A binder for this site has to cover exposed aromatic and aliphatic side chains while accommodating the charged and polar groups beside them. Burying the first kind is generally favorable, but burying the second has a cost unless hydrogen bonds replace the lost water. The target is cystatin-like isoform X1 from Diprotodontia, possibly a single domain of it, and the binder is a helical miniprotein of 76 residues. All structures and binding changes here are a computational model's predictions, not observations.

Target: MARPWHMPLILLLIVTPLTSPIQDQSRYPSMRIYQDIPKTQSYMPQALRFAVKEYNQASEDTNIYKVVQVIQAQEKVTSSLRYHMTIKLGRTICRKSLTDHVHCPIEENSSWRKYINCSLEVFALPWLNRYSLMNWNCSDT

Starting binder: SEASRAKIQLGNYLRQLAEKEGDPEKAEKLRAEARKLYLEHHPDLDDPGERRAAFVSYMLSTDVKPEDLLAFLRSQ

Each design makes substitutions in the parent sequence, meaning the best binder so far, and is compared with it.

Q: What does E40A do in the loop after the binder's helix 2?

A: Predicted binding is about the same, and the parent sequence stays. E40 only grazes the target's T40, and alanine makes no lasting contact. The binder shifts and its L39 loses contact with T40, apparently at little cost.

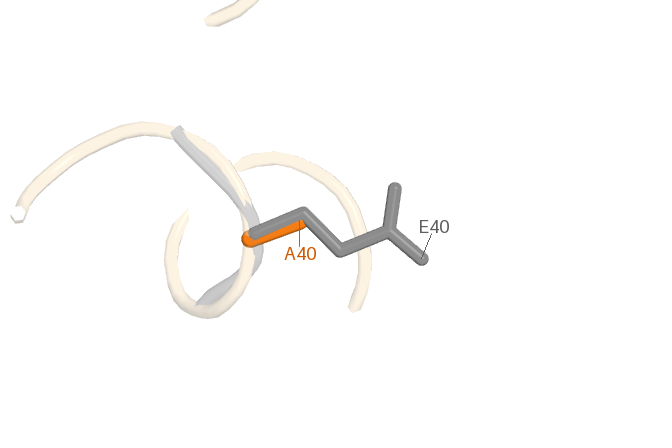
E40A, with the old binder overlaid on the new pose and no target residue near enough to draw; close-ups show old side chains in gray, new ones in orange and target residues in blue. Here and below, any dashes link polar atoms that lie close in one sampled model; only those that persist from model to model count as bonds in the text.

Q: How does the binder fare with R31D in helix 2 and M59I in helix 3?

A: Predicted binding is much weaker, so both are dropped. R31 has no regular target partner, while M59 rests against the target's V77. The model cannot place this design reliably. Either the charge reversal or the shorter, branched isoleucine could be responsible.

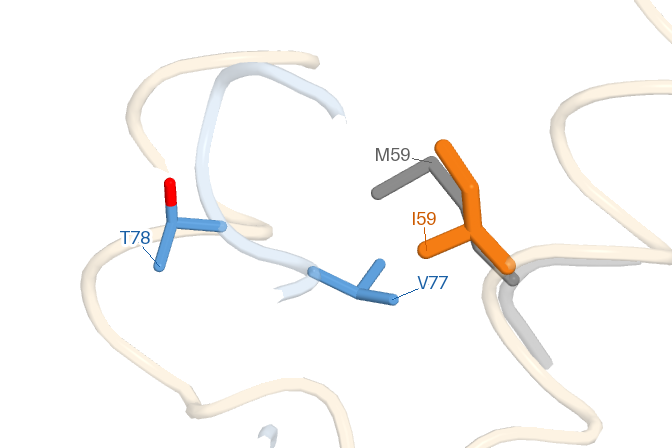
M59I near the target's V77 and T78, overlaid on the parent's pose.

Q: What follows from H42F, in the loop between helices 2 and 3?

A: The design is predicted to bind more weakly and is set aside. H42 lies against the target's P126. Phenylalanine keeps a ring but cannot hydrogen bond, which may matter here, though its placement is too uncertain to tell.

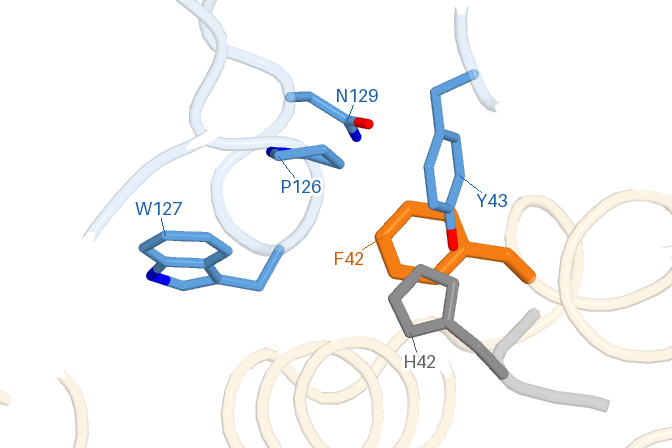
H42F with the target's Y43, P126, W127 and N129.

Q: What is the effect of K36L in helix 2?

A: Predicted binding weakens, and lysine stays. K36 touches the target's T40, whereas leucine meets Q41 in a shifted arrangement that also separates the binder's L39 from T40. A long side chain with a charged tip may suit this polar loop better.

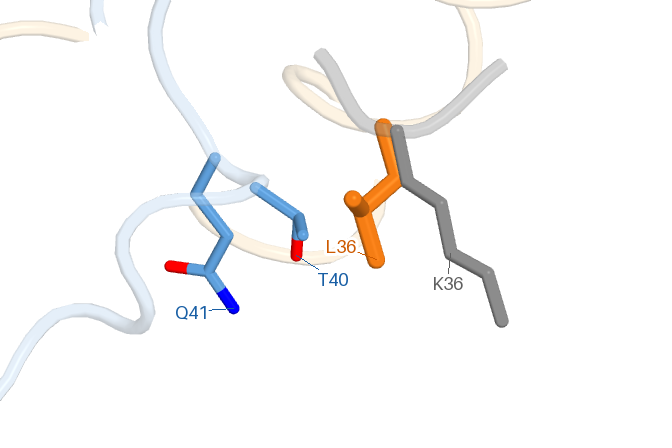
K36L beside the target's T40 and Q41.

Q: What happens when K36R in helix 2 is paired with R52Y in helix 3?

A: Predicted binding is stronger, and this becomes the parent sequence. Y52 lies against the target's W127, as R52 does before the change, and its ring plausibly offers the indole a broader surface. The binder shifts, with R36 lacking lysine's contact to the target's T40 and L39 losing its own. The gain belongs to the pair, since neither substitution is tested alone.

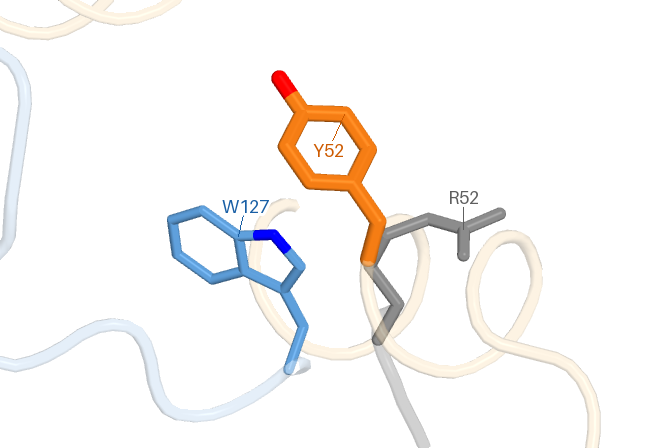
R52Y next to the target's W127.

Q: What comes of F55M in helix 3 with K65I in the following loop?

A: The pair makes predicted binding far weaker and is discarded. F55 sits among the target's Y43, L81, P126 and W127, while K65 only brushes Y28 and S30. No dependable complex emerges. Losing a rigid ring from that hydrophobic cluster is the likelier cause, but K65I may contribute.

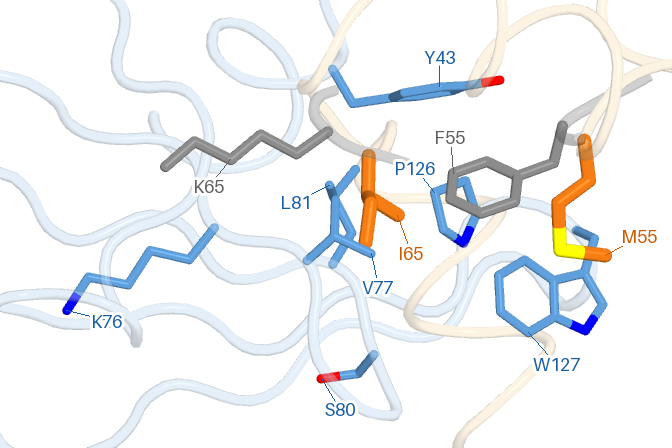
F55M and K65I overlaid on the parent's pose, with target residues including Y43, L81, P126 and W127.

Q: How does Y52I in helix 3 compare?

A: Much weaker binding is predicted, so tyrosine remains. Y52 contacts the target's W127, and with isoleucine the binder's position becomes uncertain. Tyrosine and the original arginine both end in flat groups that can lie against an indole, suggesting that shape and reach matter more than hydrophobicity alone.

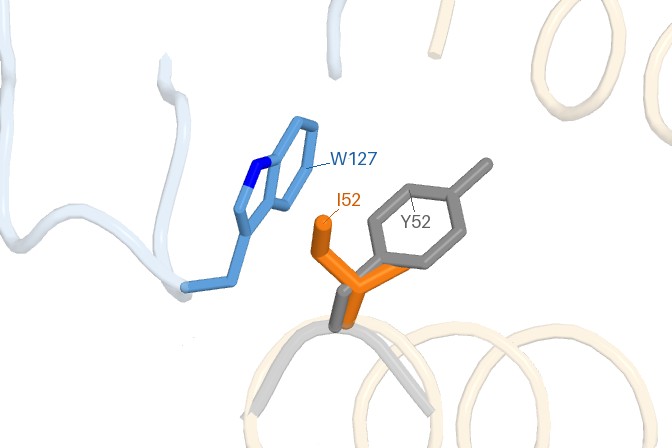
Y52I by the target's W127, overlaid on the parent's pose.

Q: What does Y58F do in helix 3?

A: Predicted binding is far weaker, and the parent sequence is kept. Y58 hydrogen bonds to the target's R32 and E75 while resting against S42 and Y43. Phenylalanine lacks only the hydroxyl, yet the model finds no convincing fit. That hydroxyl probably lets the ring sit beside charged groups without leaving them short of partners.

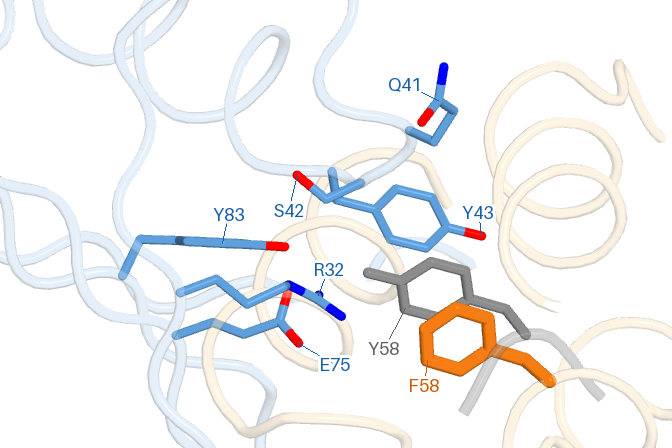
Y58F overlaid on the parent's pose, with target residues including R32, S42, Y43 and E75.

Q: What is the result of T62V in helix 3?

A: Predicted binding strengthens, and V62 is carried forward. Threonine only skims the target's R32, whereas valine, with a methyl replacing the hydroxyl, settles against it, perhaps along its hydrocarbon portion.

The binder also shifts. Its A32 backbone gains a hydrogen bond to the target's Q41, R35 trades a bond to the Q41 backbone for another with that residue, and R36 reaches the target's T40. The binder's F72 loses contact with the target's V77. Some of the benefit may therefore arise away from the substitution.

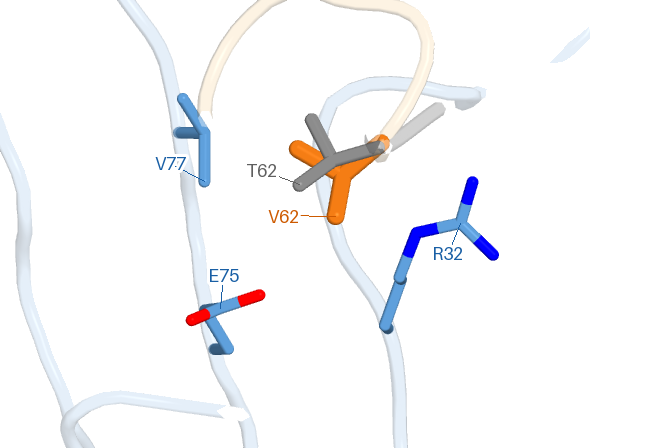
T62V with the target's R32, E75 and V77, the old binder overlaid on the new pose.

Q: How does the binder respond to L60F in helix 3?

A: Weaker binding is predicted, so leucine stays. Neither side chain holds a contact with the target, but the binder moves. Its H42 gains a hydrogen bond to the target's P126 backbone, while its A32 loses the one to Q41. The larger ring may act indirectly, by altering how the helices fit together.

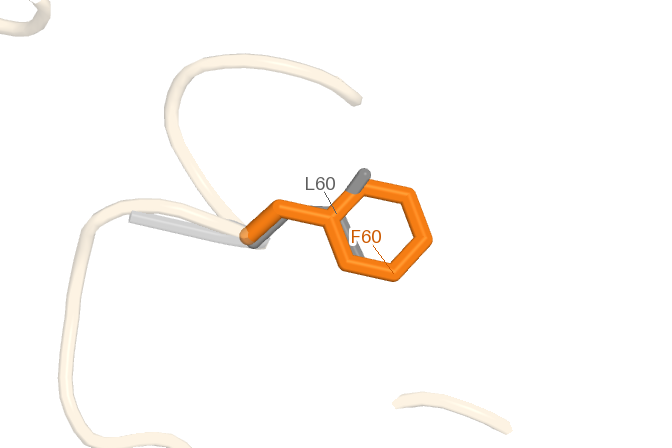
L60F, with the old binder overlaid on the new pose and no target residue within drawing range.

Q: What about F55N in helix 3 together with V64T in the next loop?

A: Predicted binding is much weaker, and neither is kept. F55 contacts the target's Y43, L81, P126 and W127, and V64 contacts V77. Both substitutions put polar groups where nonpolar ones meet the target, which could explain why the model cannot settle on a complex. Their separate effects are unknown.

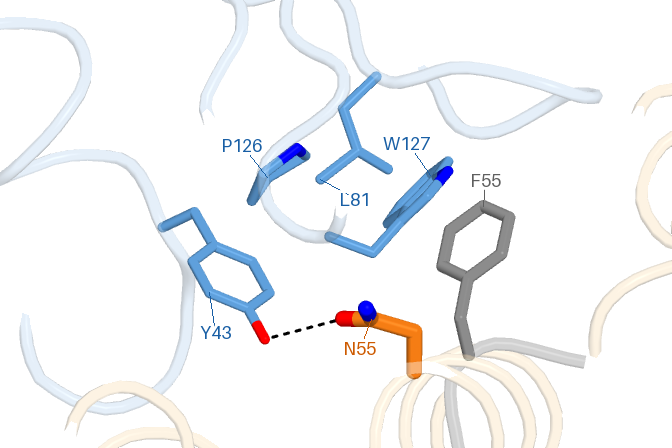
F55N among the target's Y43, L81, P126 and W127.

Q: What do V62E in helix 3 and L73Y in helix 4 do together?

A: They leave predicted binding far weaker and are dropped. V62 leans on the target's R32, while L73 has no consistent target contact. Glutamate might pair with R32, but the target's E75 is also close and could repel it. With no reliable placement and L73Y present too, this remains conjecture.

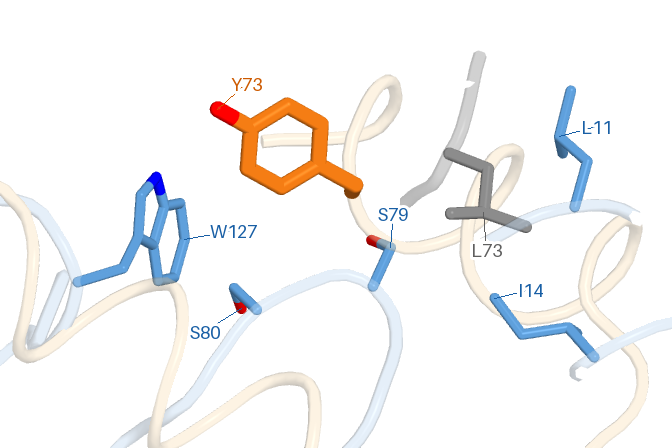
L73Y overlaid on the parent's pose, near the target's L11, I14, S79, S80 and W127.

Q: How does R36K in helix 2 combine with D63W in the loop after helix 3?

A: The model predicts weaker binding, leaving the parent sequence unchanged. Lysine touches the target's T40 just as arginine does, and tryptophan, like aspartate, only grazes P29. These contacts do not explain the loss.

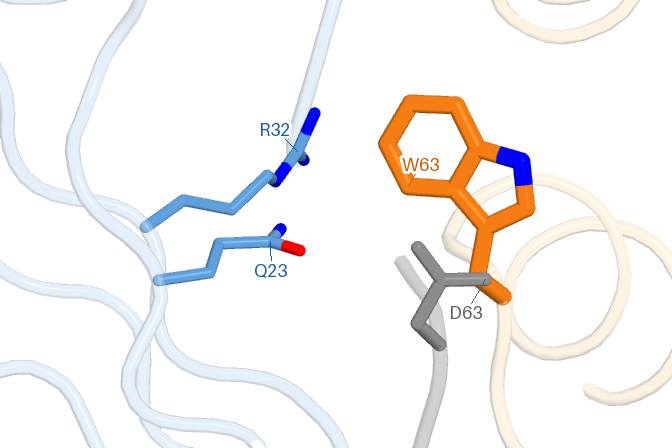
D63W with the target's Q23 and R32.

Q: What does V62P do at the end of helix 3?

A: Predicted binding becomes much weaker, so valine is retained. V62 contacts the target's R32, but the proline design has no trustworthy placement. Proline lacks a backbone NH and restricts the chain, so it may distort the helix's last turn.

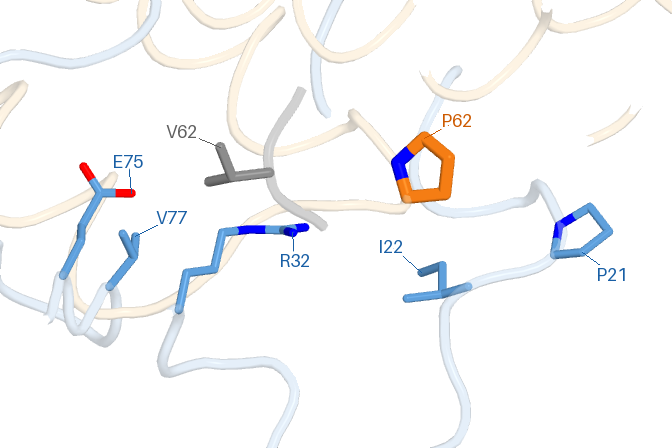
V62P overlaid on the parent's pose, with target residues including R32, E75 and V77.

Q: What is the outcome of L70P in helix 4?

A: Far weaker binding is predicted, and the substitution is discarded. L70 has no persistent target contact, yet with proline the complex is poorly defined. Proline probably disrupts the helix that presents the binder's D68 and F72 to the target's T78, S79 and W127.

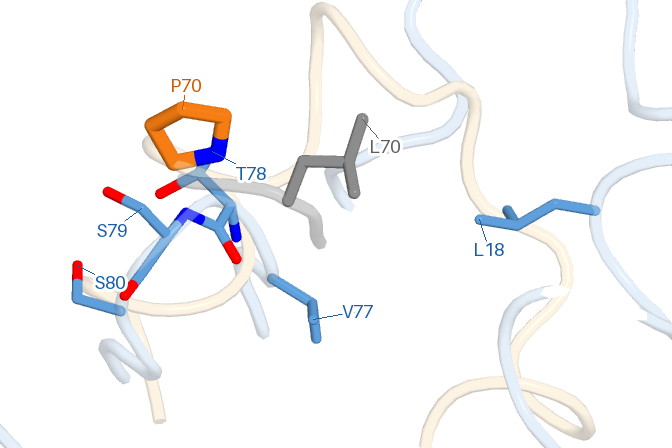
L70P overlaid on the parent's pose, with the target's L18, V77, T78, S79 and S80.

Q: What changes with A32Q in helix 2?

A: Predicted binding is stronger, making this the new parent sequence. The binder shifts, but its backbone at position 32 still hydrogen bonds to the target's Q41, and glutamine adds side-chain contact with the same residue. A longer, neutral polar group seems well matched to this polar loop.

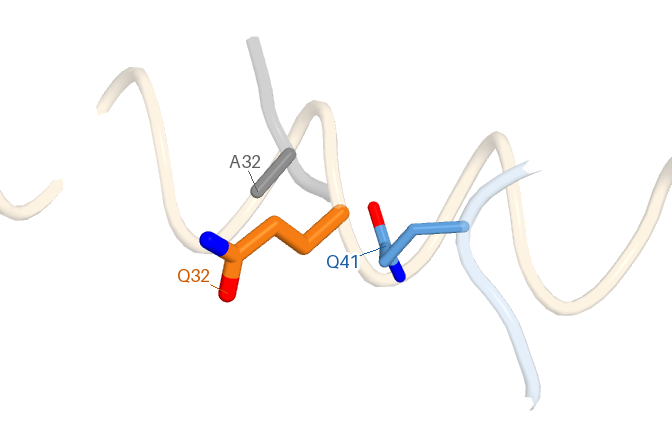
A32Q beside the target's Q41.

Q: What does D68A do in helix 4?

A: Predicted binding is far weaker, and aspartate stays. D68 rests against the target's T78, while alanine has no lasting partner. The binder's R35 also loses its close packing with the target's Q41, and F55 its contact with L81. This suggests that D68 helps seat the whole interface.

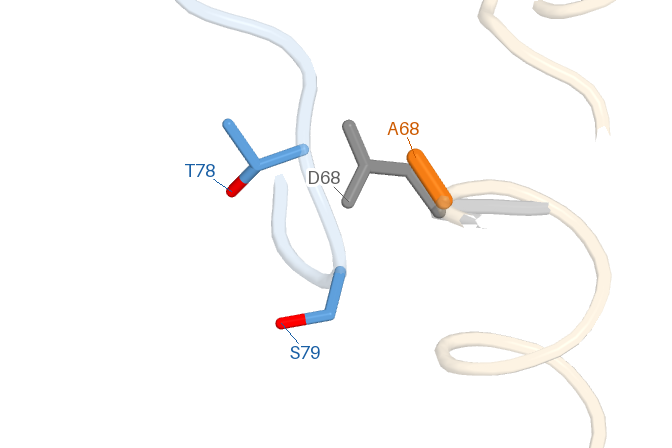
D68A near the target's T78 and S79, the old binder overlaid on the new pose.

The best design overall carries A32Q, K36R, R52Y and T62V. Its predicted binding is much stronger than the starting binder's, and its interface is modelled with confidence.

Final binder: SEASRAKIQLGNYLRQLAEKEGDPEKAEKLRQEARRLYLEHHPDLDDPGERYAAFVSYMLSVDVKPEDLLAFLRSQ

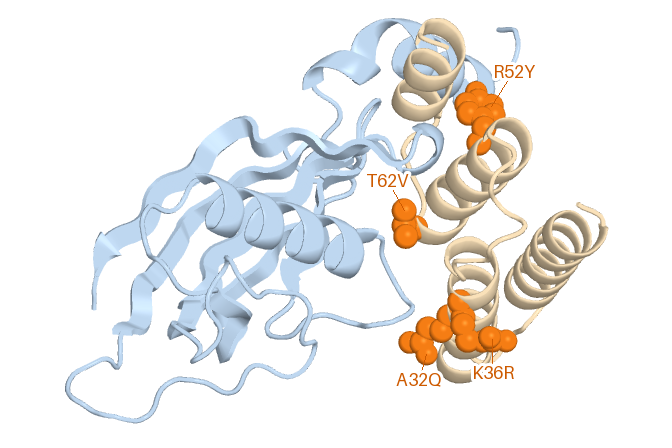
The final complex, with the target pale blue, the binder pale orange and side chains that differ from the start as orange spheres.

For this target, the predictions favor aromatic side chains on helix 3. The binder's F55 fills the cluster formed by the target's Y43, L81, P126 and W127, although its replacements are only tested in pairs. Y52 lies against W127, which also meets the binder's R51 and F72. Position 58 calls for tyrosine, whose hydroxyl links the target's R32 and E75.

Nonpolar side chains at the binder's M59, V62 and V64 cover the target's V77, with V62 also against R32. The target's loop around T40 and Q41 is served by the binder's long polar Q32, R35 and R36, alongside L39. The predictions also favor keeping the binder's H42, and its D68 against the target's T78.

They argue against isoleucine at binder position 52, phenylalanine at 58 or 60, leucine at 36, alanine at 68 and proline at 62 or 70. Even positions that make no direct contact deserve care, since they may hold the contacting side chains in place.